Side-chain recognition between a minibinder and a dynein motor domain

The target is a eukaryotic protein containing the hydrolytic ATP-binding motor region domain of dynein heavy chain.

Target sequence: MGLNGRLVITPLTSRIYLTLTQALSMHLGGALTGPAGAGKTETIKDLAKAFGLFCVVTHCTEDMDTITLGKMISGLAKCGFWGCFDGFNRVDASVLSVVSSQIQAIRNALTLHFKMFQFEGQQIGLDDHMGIFITMNPREERRPELPESVKVFFRPVVVVTPDVQQICEIVLFSQGFLKAKVNLYCHF

Starting binder sequence: LSRLRLRLYFKNDPAGIRGAERAAREVERELASGRYSVRARVVPADDLPDYVAADVVIEAKERPMSQQELQSILQRAQRIAKKNGGLAVNVVR

In silico complex, binder last:
């Protein structure tokens, strides 16, 4: 984990963070799937903060084009920022095909340890702290599943609402006490 | 870098397996030269279990590959993979 990302340890948070850090070590992105309000974007932002990295959140729309996304992705590569693309399944499949090629170029440049690489016909810098994350609601109407050529670059993570007992344990643990956590909530 | 290993990923179904076989043959034919020896085989993708891969080893003759040569090889491999229904071309160390 990052600089201070171990202050609050829960089974759910710890497993998500482990999965995402393993994906980053393989130069994959993270794909968080779950219902609205499940904390998908917040999870990514919190992990970035634990590493001391800036996370740029983008709310995807059907109108996004390859030029806009290409500029955003090249910016992440140059600056070493994390990008979180919320509602990525809203983007048109033809645009996603171009984005998959962009991600492919970045992943291979990272694996080969290039400091400069060809991106969309231009030589740009690459900061190996960069990361790409996407979020999705799988039940959103009118949206097909992401193309396989995109999915191959992301480690999928399903985010669910924790049950009542886990929520109680998380609250007690986050308050930094051990003695009362079990007895306060045993009567749920 | 004197040795570059690539994996060209395809869906693990009959069409994807045929695409991987075509891509393996095409990569050996197109990328081999007086500068490079190229060997490719279709294997299960142990790193991505829902996929099959054309596993490609490219060895530079006489001198290491420059960054420009590596990027050229990757672009050509990506074109061949895409033409044959490939999903990705990943460098493997």
């Amino acid at each position: 984990m990052g600089l201070n990302g171990r202050l609050v340890i829960t089974p759910l948070t710890s497993r998500i963070y482990l999965t995402l850090t393993q994906a980053l070590s393989m130069h994959l992105g993270g794909a968080l799937t779950g219902p609205a309000g499940a904390g998908k974007t917040e999870t990514i932002k919190d992990l970035a903060k634990a590493f001391g990295l800036f996370c740029v959140v983008t709310h995807c729309t059907e109108d996004m084009d390859t030029i806009t996304l290409g500029k955003m992705i090249s910016g992440l590569a140059k600056c070493g920022f994390w990008g979180c693309f919320d509602g990525f399944n809203r983007v048109d499949a033809s645009v996603l095909s171009v984005v998959s090629s962009q991600i492919q170029a970045i992943r291979n440049a990272l694996t080969l340890h290039f400091k400069m690489f060809q991106f969309e016909g231009q030589q740009i810098g690459l900061d190996d702290h960069m990361g790409i994350f996407i979020t999705m609601n799988p039940r959103e109407e009118r949206r097909p599943e992401l193309p396989e050529s995109v999915k191959v670059f992301f480690r999928p993570v399903v985010v669910v609402t924790p049950d009542v007992q886990q929520i109680c344990e998380i609250v007690l643990f986050s308050q930094g006490f051990l003695k009362a956590k079990v007895n306060l909530y045993c009567h749920f | 870098l004197s040795r570059l290993r690539l994996r060209l990923y395809f869906k693990n179904d009959p069409a994807g397996i045929r695409g991987a076989e075509r891509a393996a043959r095409e990569v050996e034919r197109e990328l081999a030269s007086g500068r490079y020896s190229v060997r490719a085989r279709v294997v299960p993708a142990d790193d991505l279990p829902d996929y099959v891969a054309a596993d490609v080893v490219i060895e530079a003759k006489e001198r290491p590959m420059s960054q420009q040569e590596l990027q050229s090889i990757l672009q050509r491999a990506q074109r061949i993979a895409k033409k044959n229904g490939g999903l990705a071309v990943n460098v493997v160390r």

However plausible, the structures and binding effects described here are computed predictions, not measurements.

The first candidate carries p.Gln78Asn in the binder's second helix, where glutamine rests against target Gln104. Predicted affinity improves over the starting design, and the substitution is kept. Asn78 forms a hydrogen bond with target Gln104, suggesting that the shorter side chain positions its amide better.

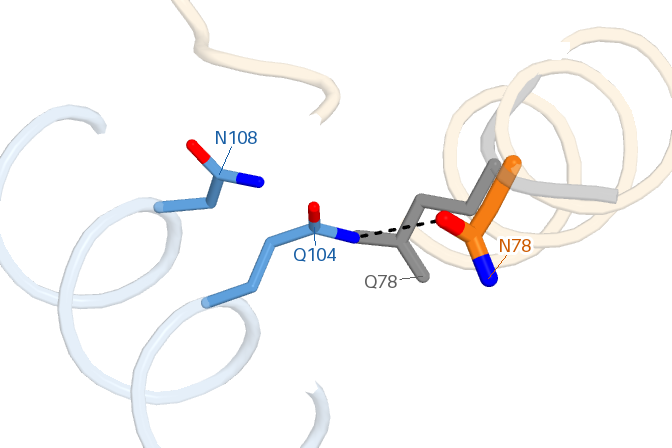
Substitution p.Gln78Asn near target Gln104 and Asn108, with the old side chain gray, the new one orange and target residues blue. Each close-up shows one of several predicted models, with close polar atoms joined by dashes; a bond that most other predictions lack is treated as absent in the text.

In the same helix, p.Leu70Arg replaces a leucine lying against target Phe114. As a result, predicted affinity decreases sharply from the best design so far, and the candidate is dropped. No reliable binding arrangement emerges, probably because a long, charged side chain suits this hydrophobic contact poorly.

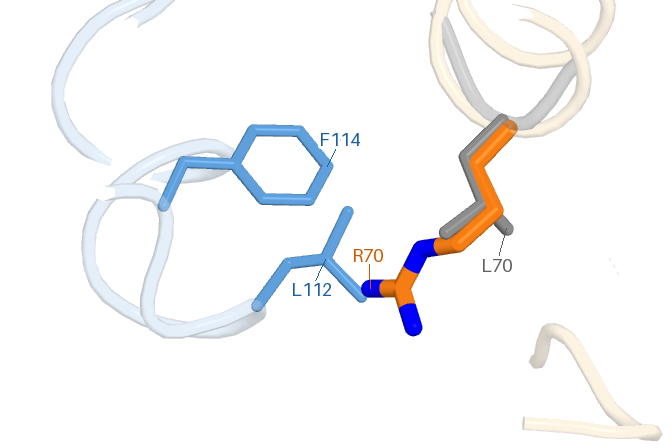
Substitution p.Leu70Arg, overlaid on the earlier pose, with target Leu112 and Phe114.

The next candidate is p.Gln67Val + p.Leu87Ser + p.Val89Tyr. Binder Gln67, in the second helix, touches target Phe114 and hydrogen-bonds to the target's Met116 backbone. In the binder's C-terminal loop, Leu87 meets target Glu148 and Ser149, while the Val89 backbone bonds to target Gln104 and Asn108. Predicted affinity is severely compromised, and the set is discarded. The binder cannot be placed with confidence, and no single substitution can be blamed.

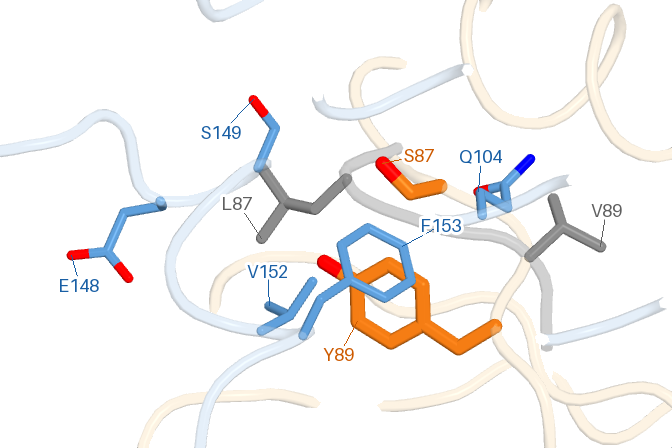
Substitutions p.Leu87Ser + p.Val89Tyr, overlaid on the earlier pose, with target Gln104, Glu148 and Ser149.

Substitution p.Gln67Leu changes only the glutamine that engages target Phe114 and Met116. With it in place, modelled binding falls steeply, so glutamine stays. The complex is left ill defined. Leucine offers nonpolar surface but has no side-chain amide, which points to the hydrogen bond as the likely loss.

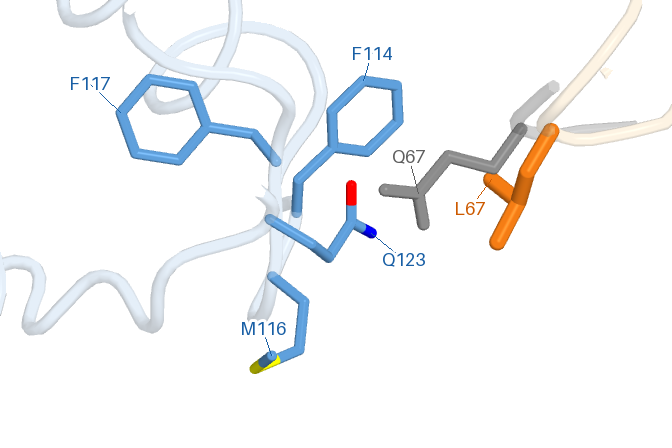
Substitution p.Gln67Leu, overlaid on the earlier pose, with target Phe114 and Met116.

In p.Leu48Phe + p.Gln75Thr + p.Asn90Glu, binder loop residue Leu48 initially grazes target Val152, helical Gln75 has no steady partner, and loop residue Asn90 lies against target Arg107. If you make these substitutions, expected binding goes far down, and none is retained. Glutamate might seem a natural partner for arginine, but no dependable structure supports that pairing or separates the three effects.

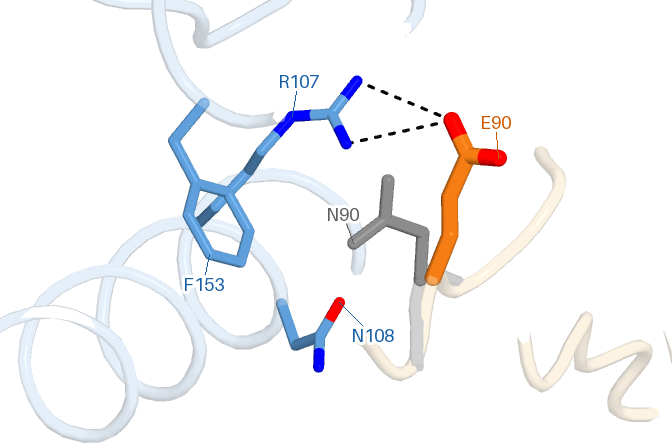
Substitution p.Asn90Glu with target Arg107, Asn108 and Phe153.

At the binder's N-terminus, p.Leu1Met replaces a leucine that only brushes target Leu112. Predicted affinity shows little departure from the best design so far, and leucine remains. Methionine makes fuller contact with target Leu112, but this apparently adds little at a chain end.

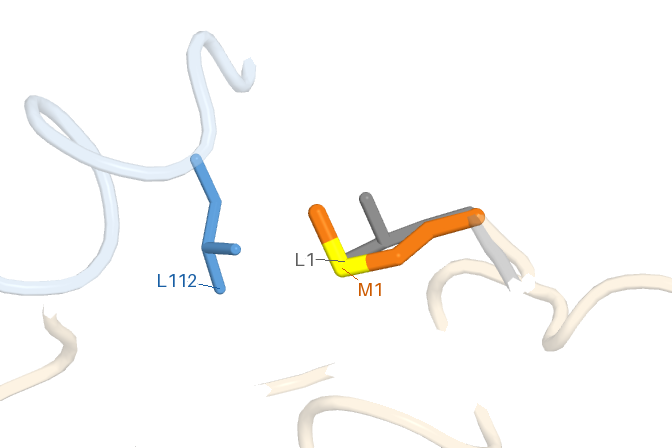
Substitution p.Leu1Met beside target Leu112.

Candidate p.Leu70Ile + p.Gln75Ser + p.Val89Pro alters the leucine against target Phe114, the unpartnered glutamine, and the valine whose backbone bonds to target Gln104 and Asn108. As a result, computed affinity increases, and all three substitutions are carried forward. Binder Ile70 keeps its aromatic partner, Ser75 stays unengaged, and Pro89, lacking a backbone NH, bonds only to target Asn108. Binder Leu48 now meets target Glu148 and Val152, and binder Ala88 reaches target Ser101. Meanwhile, binder Tyr51 loses its contacts and Asn78 its hydrogen bond. Proline may stiffen the loop in a useful shape, though this candidate alone cannot assign credit.

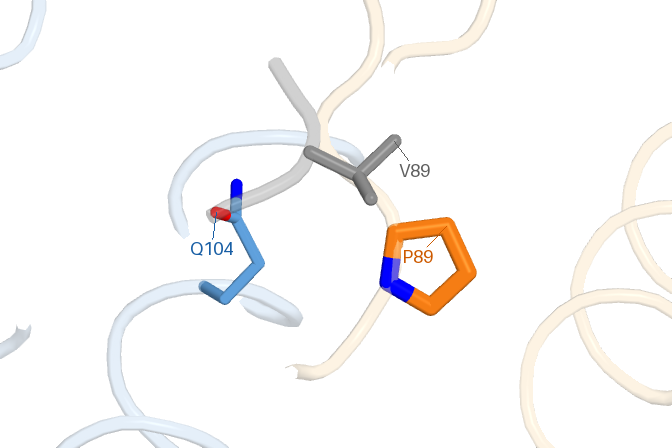
Substitution p.Val89Pro beside target Gln104.

Next, p.Ala88Thr enlarges a loop alanine nestled against target Ser101 and Gln104. Predicted affinity is badly compromised, and alanine is retained. No trustworthy placement is found, perhaps because there is too little room for a branched side chain.

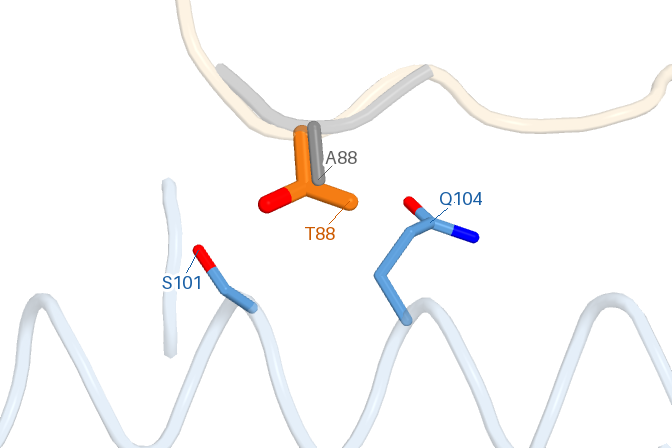
Substitution p.Ala88Thr, overlaid on the earlier pose, with target Ser101 and Gln104.

Substitution p.Asn90Phe removes an asparagine that now both touches and hydrogen-bonds to target Gln104. With phenylalanine in place, predicted binding falls greatly, and the candidate is set aside. The ring reaches target Gln104, Arg107, Val152 and Phe153, and the loop gains backbone hydrogen bonds. However, the asparagine's bond disappears, as do contacts from binder Leu48, Ala88 and Arg93 to target Glu148, Ser101 and Thr111, respectively. The added surface seems a poor exchange for the original polar fit.

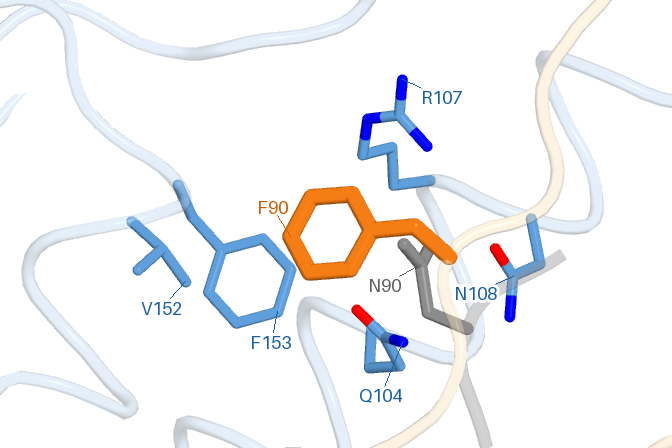
Substitution p.Asn90Phe with target Gln104, Arg107, Val152 and Phe153.

Back in the second helix, p.Gln71Met replaces a glutamine resting on target Phe114. If you make this substitution, expected binding goes down sharply, so it is not adopted. Methionine often suits aromatic neighbors, but its position here is uncertain, and the contacts do not explain the loss.

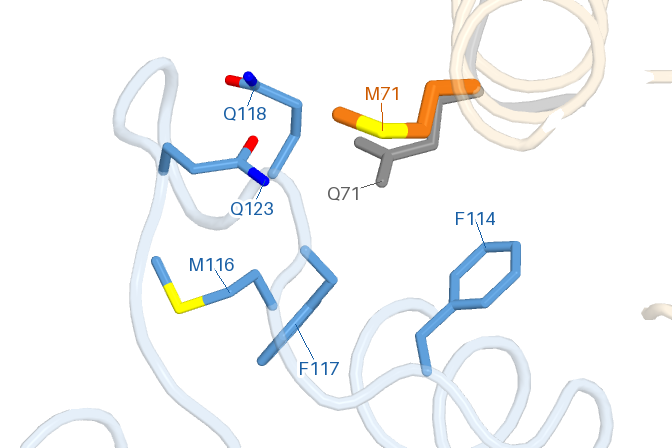
Substitution p.Gln71Met, overlaid on the earlier pose, with target Phe114 and Gln118.

Candidate p.Gln67Met exchanges the glutamine that touches target Phe114 and bonds to the target's Met116 backbone. Predicted affinity shows a large decline from the best design so far, which stands. No convincing complex results. Methionine is long and flexible like glutamine, so the missing amide is again the likely cause.

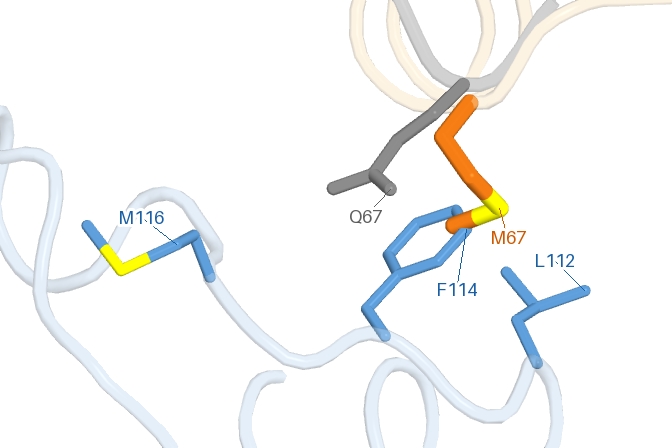
Substitution p.Gln67Met, overlaid on the earlier pose, with target Leu112, Phe114 and Met116.

Substitution p.Asn90Ile puts a branched hydrocarbon in place of the amide bonded to target Gln104. As a result, modelled affinity decreases steeply, and asparagine stays. Isoleucine contacts target Phe153 instead. Despite some gains elsewhere, binder Leu48 and Ala88 again lose target Glu148 and Ser101, suggesting that a nonpolar residue here seats the binder less favorably.

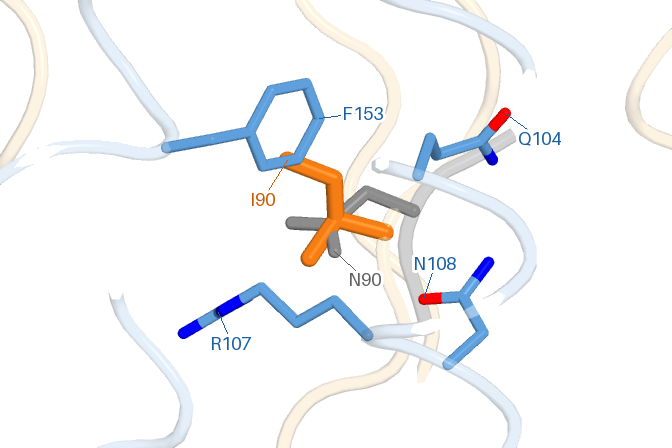
Substitution p.Asn90Ile with target Gln104, Arg107 and Phe153.

Candidate p.Leu48Gln + p.Gln67Ile + p.Gln71Val changes the leucine against target Glu148 and Val152 and both glutamines on target Phe114. Predicted affinity is heavily compromised, and the set is dropped. The new contacts cannot be established. Losing the bond to target Met116 could suffice, but the individual effects are unresolved.

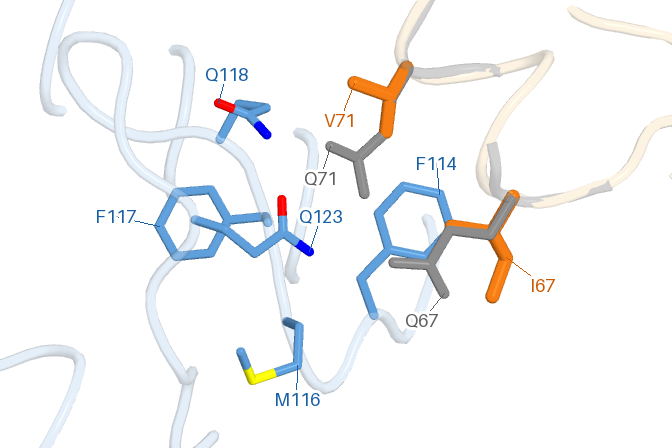
Substitutions p.Gln67Ile + p.Gln71Val, overlaid on the earlier pose, with target Phe114, Met116 and Gln118.

On its own, p.Leu48Met replaces that same loop leucine beside target Glu148 and Val152. With it in place, predicted binding rises, and this becomes the best design so far. Met48 retains only the contact with target Val152. Its unbranched, flexible chain may adapt better to that nonpolar spot.

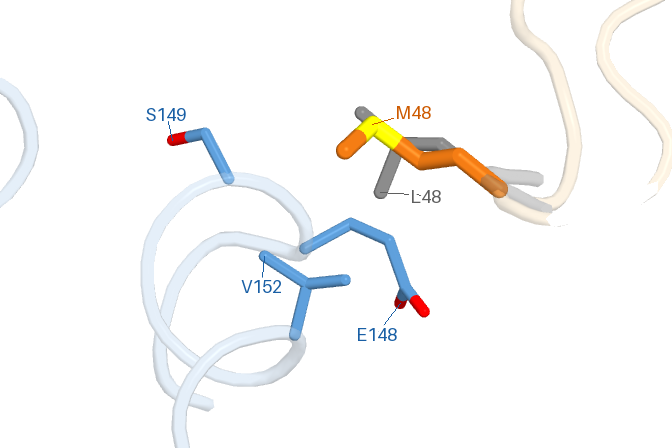
Substitution p.Leu48Met with target Glu148, Ser149 and Val152.

Substitution p.Asn90Gln adds one methylene to the side chain bonded to target Gln104. If you make it, expected binding goes down, so asparagine is kept. Gln90 still touches target Gln104 but loses the hydrogen bond, while binder Met48 gains contact with target Ser149. The amide apparently needs the appropriate reach as well.

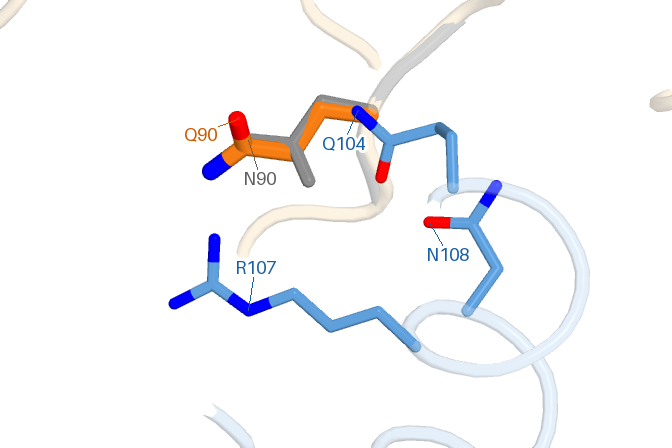
Substitution p.Asn90Gln with target Gln104, Arg107 and Asn108.

In the binder's first strand, p.Leu4Ala trims a leucine in glancing contact with target Leu112. Predicted affinity declines far below the best design so far, and leucine stays. The binding geometry becomes uncertain. So slight a contact hardly explains this, and the leucine may instead support the binder's own fold.

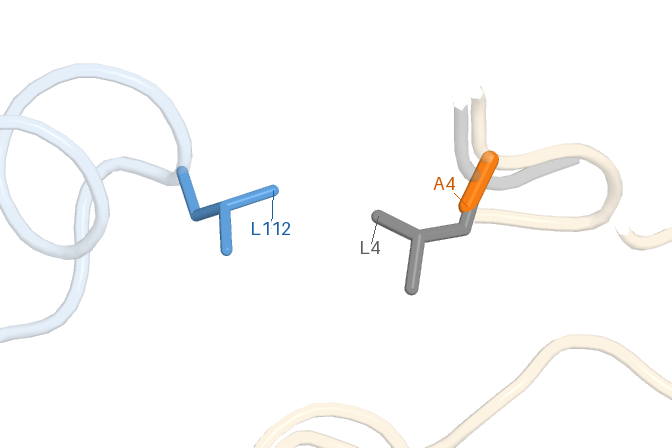
Substitution p.Leu4Ala, overlaid on the earlier pose, with target Leu112.

Candidate p.Pro89Val restores the original valine where the proline backbone bonds to target Asn108. As a result, computed affinity decreases, and proline is retained. Hydrogen bonds return from binder Val89 and Asn78 to target Gln104, and from binder Tyr51 to target Glu148. Yet binder Lys82 loses a hydrogen bond to target Ser101, and binder Ala88 leaves target Ser101 and Gln104. This reversal isolates a benefit of proline, plausibly through the way it seats the loop.

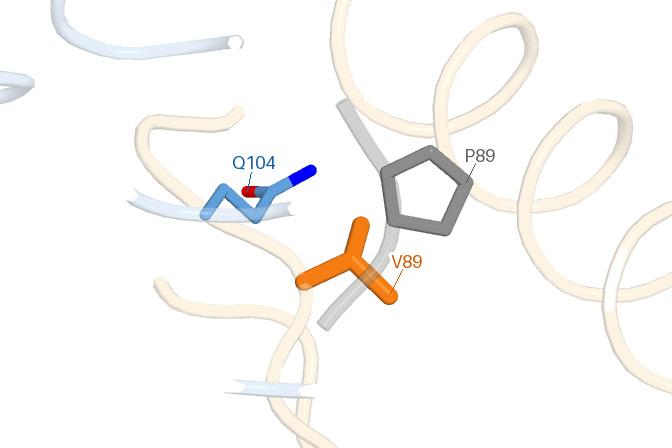
Substitution p.Pro89Val beside target Gln104.

In p.Leu1Ile + p.Gln67Asn + p.Gln71Asn, the outgoing binder Leu1 skims target Leu112, binder Gln67 engages target Phe114 and Met116, and binder Gln71 now only brushes target Phe114 and its neighbors. Predicted affinity is severely compromised, and none is kept. No credible arrangement is found. Asn67 may be too short to reach the target backbone, although the other substitutions could contribute.

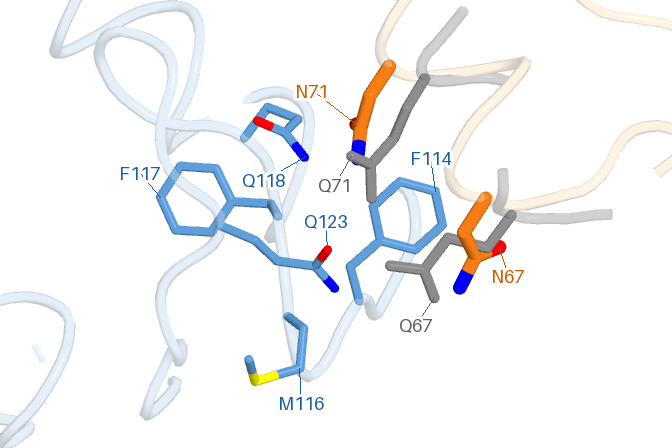
Substitutions p.Gln67Asn + p.Gln71Asn with target Phe114, Met116 and Gln118.

The best design overall carries p.Leu48Met + p.Leu70Ile + p.Gln75Ser + p.Gln78Asn + p.Val89Pro. Its interface is modelled with confidence, and it is predicted to bind far better than the starting design.

Final binder sequence: LSRLRLRLYFKNDPAGIRGAERAAREVERELASGRYSVRARVVPADDMPDYVAADVVIEAKERPMSQQEIQSILSRANRIAKKNGGLAPNVVR

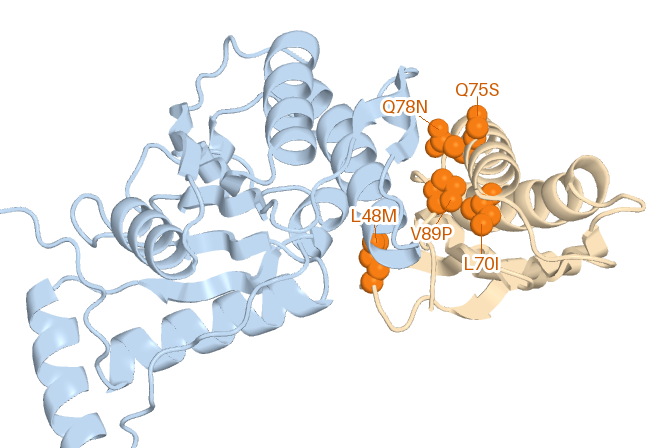
The final complex, with the target pale blue, the binder pale orange and side chains that differ from the start as orange spheres.

The predictions favor a binder that meets target Phe114 with an aliphatic residue at position 70 and a glutamine at 67, whose amide also reaches the target's Met116 backbone. Along the target helix from Ser101 to Leu112, they favor a closely fitted binder loop with small Ala88, rigid Pro89 and the short amide of Asn90. Binder Lys82, Val91 and Arg93 add contacts there, though none is varied. Against target Val152, flexible, nonpolar methionine is preferred at binder position 48.

They also favor keeping binder Leu4 and Gln71, despite their light contacts. The substitutions to avoid are arginine at 70, nonpolar residues at 67, threonine at 88, and longer or hydrophobic side chains at 90. Extra contacts alone do not ensure better predicted binding, especially when they displace those at target Ser101 and Gln104.